The target is a Fis family transcriptional regulator from Halomonas.

Target sequence: MTAKEHGKIERKLVATLTHACEKAKYQLPGFEWLTHRVDYQHFPQSLVVTWVFDTSANLSKALNSNAKQLMLELTATVLYESDIVIDDIAQHVDFDSEQACLRTHNGDWKRRLRLTTTRH

Starting nanobody sequence: EVQLLESGGGEVQPGGSLRLSCAASGFIIILHSMHWYRQAPGKQREWVSTIFRRGEIEYAESVKGRFTISRDNAKNTLYLQMSSLRAEDTAVYYCARHGGGPGLGGVWGQGTLVTVKP

Modelled complex:
């Protein structure tokens, strides 16, 4: 896969994720934003979309409700619309909170996301 | 274009007060969690306070009881009211909106200097 192909995929993915993020802000209490990370040398297996909530309490509430399945389905839709074929959506979705990042990483998401690439 | 602009820094005596402002353009601040950070000379940037999108507030332990974060939707502006200032509060203060931290879609202001001086 060439660097031009990576750039096309990245632009489409960012556009589709942005659209889903803006809609989800009005549907999911405490939801803040989406981000993604990918190593195009291990694509698509390395692709992870992280759903970030304001507090760990609001995240926990969402994960213990029908909102969890909704987030998985929305992420699968984003990947489908971006022409990204995957086997198991759960392997491509992470969840986190601003509160957790503030408390453990001083709000440094670049550092925290790098440390969380190893799904537990 | 998305921007944050801090103002209200200056020199103040120990025990004094200052109000910092952070004017946002290109987005609506009450739709996001908003943060204050500070960086003293020779130190790493440290988190100061957060107001979450739904209104919950957190403070770093070092500023609890002395600083108050707030926002004004009509002015699209974030505030930090600082009181009982101490020499260790001397720093450049930044406001921020996270999008995964710096370089991951976040927005940072250029900072405003607060100097607490006897």
């Amino acid at each position: 896969m060439t660097a031009k192909e990576h750039g096309k995929i990245e632009r489409k993915l960012v556009a589709t994720l942005t659209h889903a993020c803006e809609k989800a802000k009005y549907q999911l209490p405490g939801f803040e934003w989406l981000t993604h990370r990918v190593d195009y040398q291990h694509f698509p297996q390395s692709l992870v979309v992280t759903w970030v909530f304001d507090t760990s309490a609001n995240l926990s509430k969402a994960l213990n409700s029908n909102a969890k399945q909704l987030m998985l389905e929305l992420t699968a839709t984003v990947l489908y619309e971006s022409d990204i074929v995957i086997d198991d959506i759960a392997q491509h979705v992470d969840f986190d909170s601003e509160q957790a990042c503030l408390r453990t990483h001083n709000g440094d998401w670049k550092r925290r996301l790098r440390l969380t690439t190893t799904r537990h | 274009e998305v921007q944050l602009l801090e103002s209200g820094g200056g020199e103040v005596q120990p025990g004094g007060s200052l109000r910092l402002s952070c004017a946002a353009s290109g987005f609506i601040i009450i739709l996001h969690s908003m943060h204050w950070y500070r960086q003293a000379p020779g130190k790493q940037r440290e988190w100061v306070s957060t107001i979450f999108r739904r209104g919950e507030i957190e403070y770093a332990e070092s500023v609890k009881g002395r600083f108050t974060i707030s926002r004004d939707n009509a002015k699209n502006t974030l505030y930090l009211q600082m009181s009982s200032l101490r020499a260790e509060d001397t720093a450049v203060y930044y406001c921020a909106r996270h999008g995964g931290g710096p370089g991951l879609g976040g927005v940072w202001g250029q900072g405003t200097l607060v100097t607490v001086k006897p």

Every structure and change in binding described here is predicted, not measured.

## Step 1: R53W

Problem: Binder R53, in CDR2, hydrogen-bonds to the target's F31 backbone and salt-bridges its E32. Imagine the starting design with only R53W changed. How would affinity compare?

Solution: Predicted affinity is far lower, with no reliable binding geometry. Tryptophan probably fits poorly where a flexible, charged chain reached. The start remains the working design.

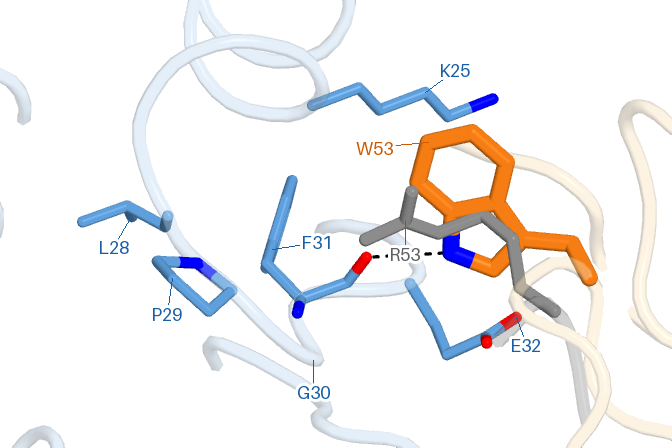
R53W near target F31 and E32, with the old side chain gray, the new orange and target residues blue. Only one of the repeated predictions is pictured each time, with dashes for its possible hydrogen bonds; some don't hold up in repeat predictions, and the text doesn't count them.

## Step 2: H98P

Problem: Binder H98, in CDR3, hydrogen-bonds to target E98 and rests against target G107 and W109. Does H98P make the association less stable?

Solution: Yes, predicted stability falls. The binder's placement becomes uncertain, perhaps because proline cannot donate that bond.

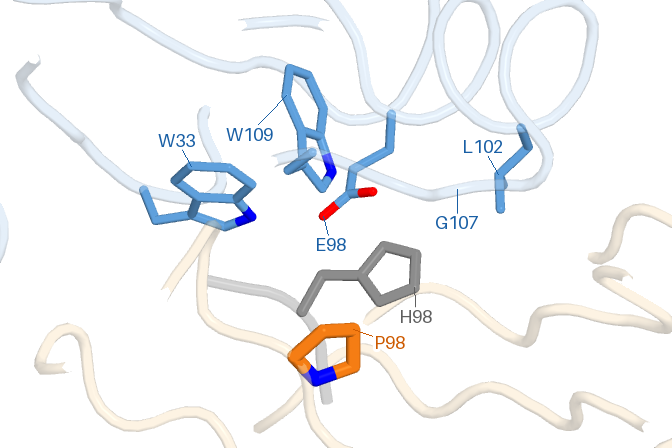
H98P near target E98 and W109.

## Step 3: H98Q

Problem: Is H98Q, replacing the same partner of target E98, likely to hurt the interaction?

Solution: Yes, it is predicted to hurt, and no dependable complex emerges. Glutamine can donate hydrogen bonds, so histidine's ring may matter too.

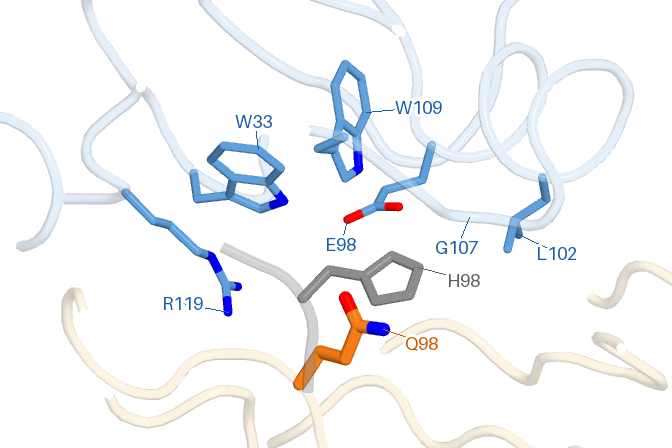
H98Q near target E98 and W109.

## Step 4: T50L and G100M

Problem: Binder T50 in CDR2 meets target L102, while G100 in CDR3 grazes target W33. Are T50L and G100M together likely to make the binder stickier?

Solution: No, it is predicted to be far less sticky, with no settled placement. Crowding is plausible, but this step cannot separate the mutations.

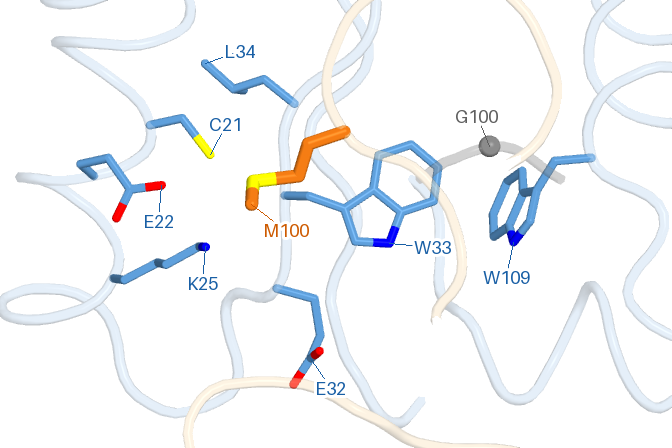
G100M near target W33, with the variant overlaid on the earlier pose.

## Step 5: R53K and G100M

Problem: Binder R53 engages target F31 and E32, and binder G100 skims target W33. How would affinity compare with R53K and G100M?

Solution: Predicted affinity is roughly unchanged, and neither mutation is kept. K53 retains the backbone bond without the salt bridge, M100 only brushes the target, and binder H98 loses its packing against target W109. G100M is tolerated here, which casts suspicion on T50L in step 4.

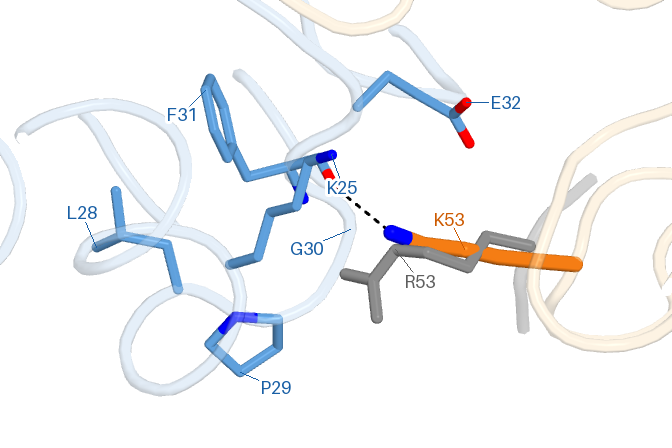
R53K near target F31 and E32.

## Step 6: F52N and G100Q

Problem: Binder F52 in CDR2 lies against target D54, T55, E98, Q99 and L102, while binder G100 hardly reaches target W33. Do F52N and G100Q destabilize the association?

Solution: Yes, modelled stability drops sharply, leaving no trustworthy pose. Losing the ring's broad contact is the likely cause, though neither mutation is tested alone.

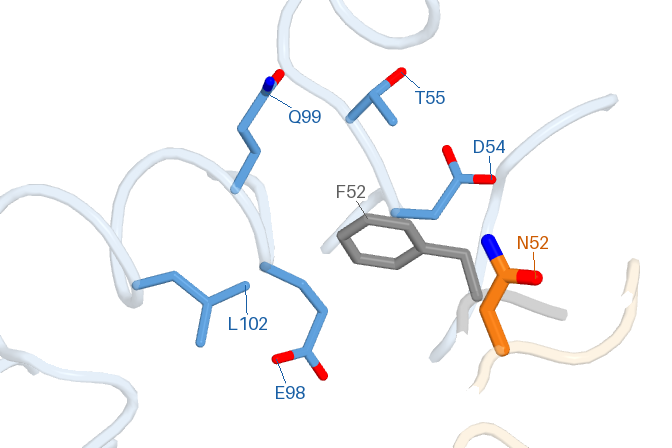
F52N near target T55, Q99 and L102.

## Step 7: G101F

Problem: Binder G101, in CDR3, has no lasting target contact. Is G101F likely to hurt?

Solution: No, it is predicted to help, and it joins the working design. F101 settles against target L17, T18, L34 and T35, probably burying nonpolar surface. Binder R54 gains contacts with target G30 and D54, and binder L104 with target W33, although binder R53 loses its salt bridge.

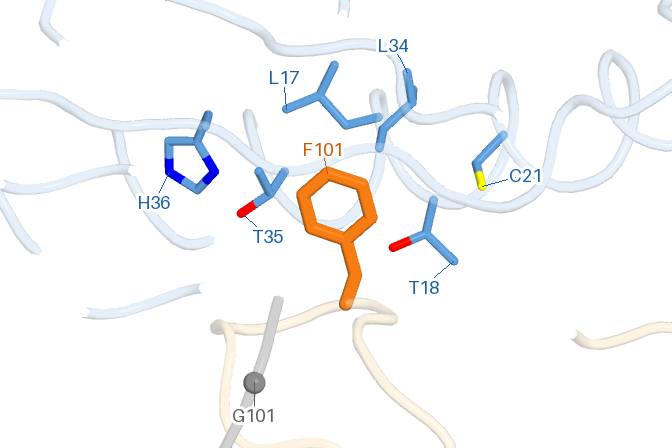
G101F near target L17 and L34, with the old binder overlaid on the new pose.

## Step 8: H98R

Problem: Binder H98 now touches target W33 as well as E98, G107 and W109. Is H98R likely to make the binder stickier?

Solution: No, predicted binding is far weaker, with no convincing pose. Arginine may be too long for this site.

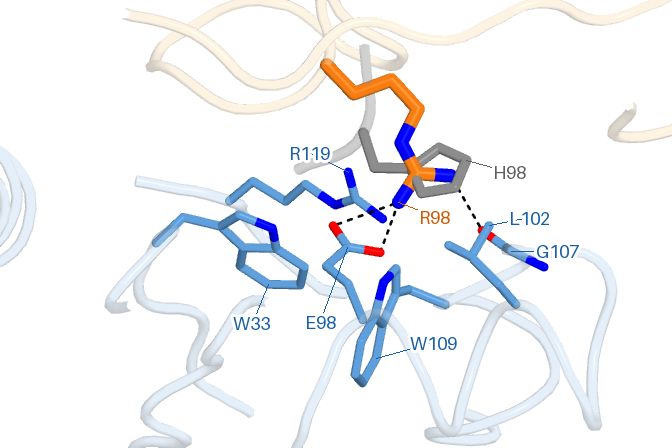
H98R near target E98 and W109.

## Step 9: P102L

Problem: Binder P102, in CDR3, just brushes target V14. Imagine changing only this, with P102L. How would affinity compare?

Solution: Predicted affinity is lower. L102 reaches target T35, but binder S33 and R54 lose backbone hydrogen bonds, and binder E56 nears the similarly charged target D54. Proline may be holding the loop in shape.

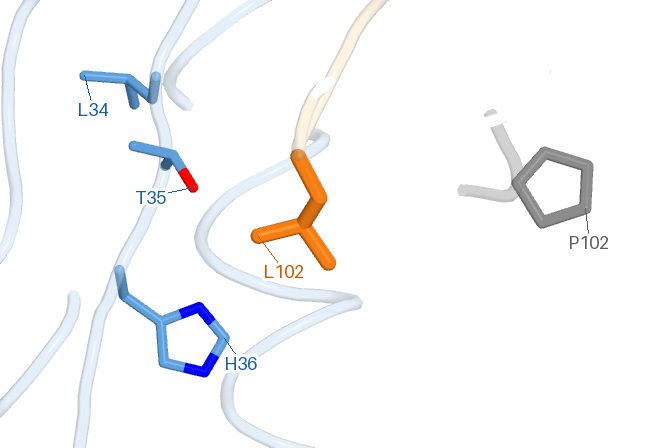
P102L near target T35, with the old binder overlaid on the new pose.

## Step 10: R53H

Problem: Binder R53 bonds to the target's F31 backbone and leans on its D54. Does R53H make the association less stable?

Solution: Yes, computed stability falls. H53 bonds to target E32 instead, while binder F52 loses packing against target Q99 and L102. Histidine may be too short to reach the backbone.

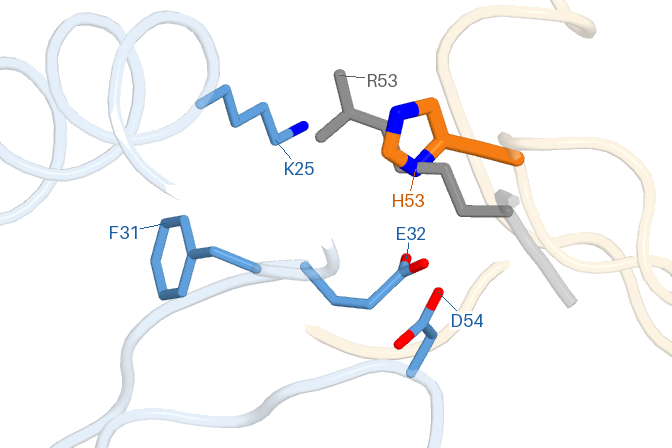
R53H near target F31 and E32.

## Step 11: G99R

Problem: Binder G99, in CDR3, makes glancing contact with target W33. Is G99R likely to hurt?

Solution: Yes, the predicted harm is large. No reliable complex forms, suggesting little room for a long side chain.

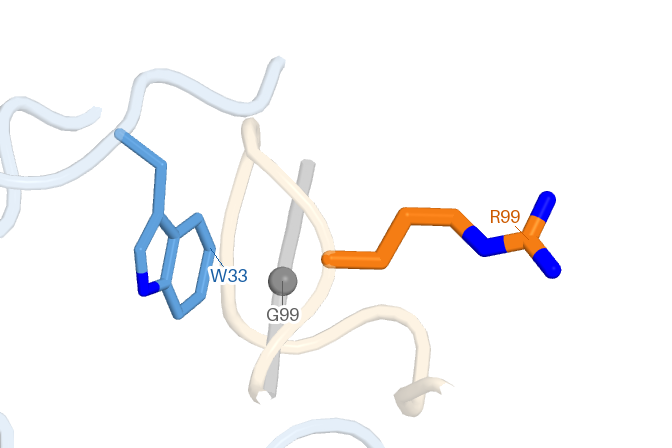
G99R near target W33, with the variant overlaid on the earlier pose.

## Step 12: T50I

Problem: Binder T50 sits against target L102. Is T50I likely to make the binder stickier?

Solution: No, it is expected to be far less sticky, and its placement is uncertain. Threonine's small size or hydroxyl may matter more than added hydrophobicity.

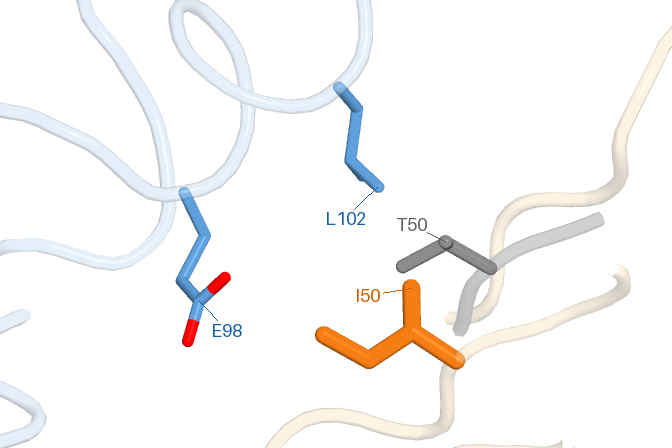
T50I near target E98 and L102.

## Step 13: T50F

Problem: Imagine T50F at that same contact with target L102. How would affinity compare?

Solution: Predicted affinity is far lower, with no credible pose. Like leucine and isoleucine, phenylalanine adds bulk and removes the hydroxyl, and either change could be responsible.

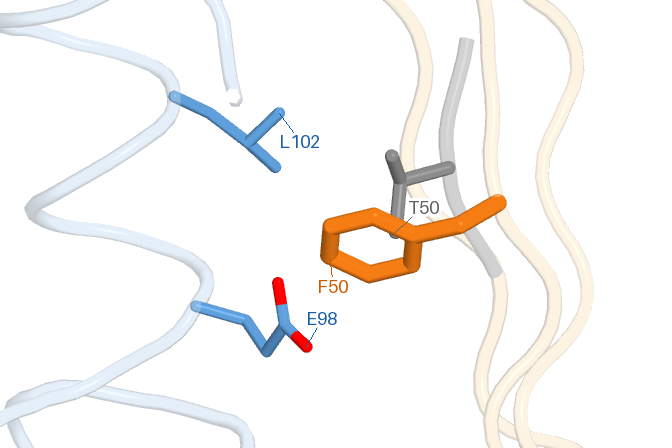
T50F near target E98 and L102.

## Step 14: L104I and G105D

Problem: In CDR3, binder L104 touches target W33, T35, W109, K110 and L113, while binder G105 grazes target K110. Do L104I and G105D destabilize the association?

Solution: No, predicted stability rises, and both join the working design. I104 trades target W33 for L115, and D105 forms a salt bridge with target K110. That charge pair may explain the gain, but neither mutation is isolated.

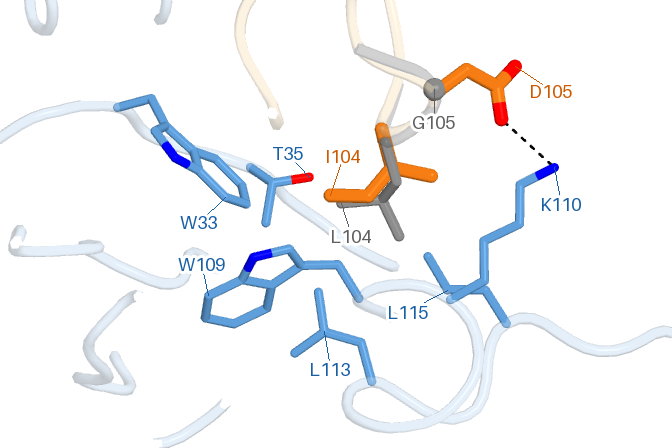
L104I and G105D near target W109, K110 and L113.

## Step 15: H98R

Problem: Binder H98 now hydrogen-bonds to both target E98 and W109. Is H98R likely to hurt in this setting?

Solution: Yes, it is predicted to hurt badly. R98 salt-bridges target E98 and bonds to the target's G107 backbone, but binder S33 and F52 lose contacts. Accommodating arginine seems to disturb the surrounding interface.

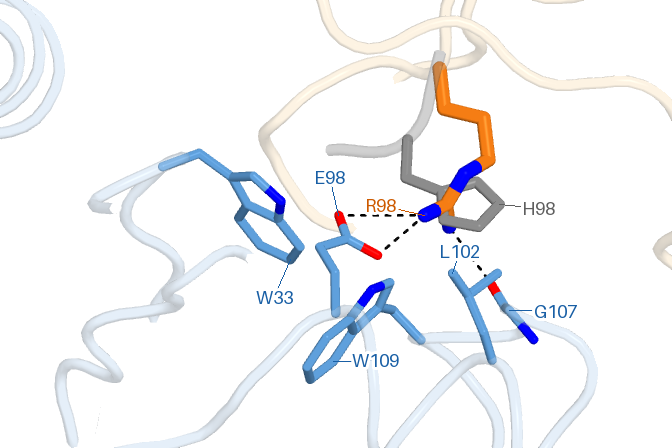
H98R near target E98, G107 and W109.

## Step 16: R53K

Problem: Binder R53 bonds to the target's F31 backbone and rests against its E32 and D54. Is R53K alone likely to make the binder stickier?

Solution: Yes, it is predicted to be stickier, and K53 enters the working design. Lysine keeps those contacts, touches target G30 and bonds to the target's K25 backbone, while binder L31 gains target Y26. Lysine's compact amine may suit these backbone oxygens. Step 5 had a different CDR3, which may explain its neutral result.

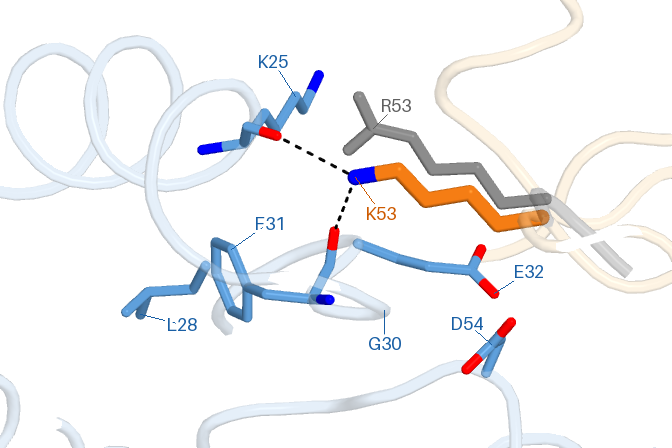
R53K near target K25, G30 and F31.

## Step 17: K53R and G99V

Problem: Binder K53 bonds to the target's K25 and F31 backbones, and binder G99 skims target W33. How would affinity compare with K53R and G99V?

Solution: Predicted affinity is far lower, so neither is kept. The binder shifts, R53 lacks the bond to target K25, and V99 only brushes target G107 and W109. Undoing step 16 probably contributes, and valine may distort the loop.

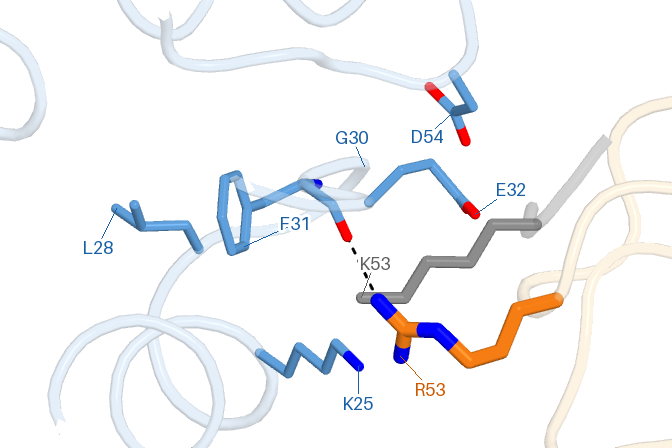
K53R near target K25 and F31.

## What the target favors

The best design carries R53K, G101F, L104I and G105D, and is predicted to bind far better than the start.

Final sequence: EVQLLESGGGEVQPGGSLRLSCAASGFIIILHSMHWYRQAPGKQREWVSTIFKRGEIEYAESVKGRFTISRDNAKNTLYLQMSSLRAEDTAVYYCARHGGFPGIDGVWGQGTLVTVKP

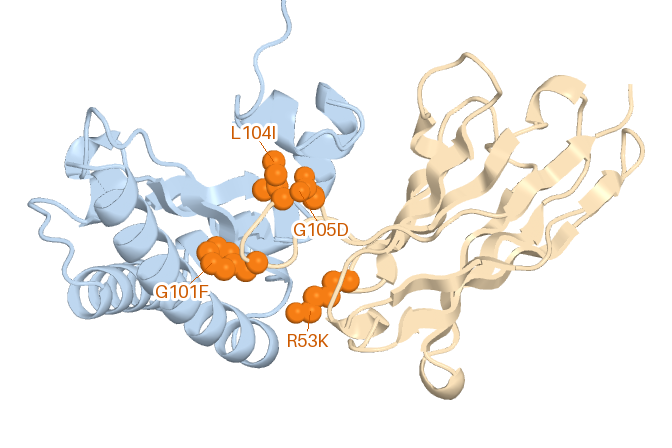
The final complex, with the target pale blue, the binder pale orange and mutated side chains as orange spheres.

In the binder's CDR2, the predictions favor small, polar T50 and aromatic F52 against target L102, and lysine at 53 for the target's K25 and F31 backbones. Binder S33 and E58, never varied, add polar links to target E32 and R103, respectively.

In CDR3, they favor histidine at 98 beside target E98 and W109, and phenylalanine at 101 on the nonpolar patch around target L17 and L34. Hydrophobic I104 and acidic D105 are favored as a pair near target K110.

They argue against larger nonpolar residues at binder position 50, rings at 53, and replacing H98, G99 or P102. Even a new salt bridge can come with weaker predicted binding when established contacts are lost.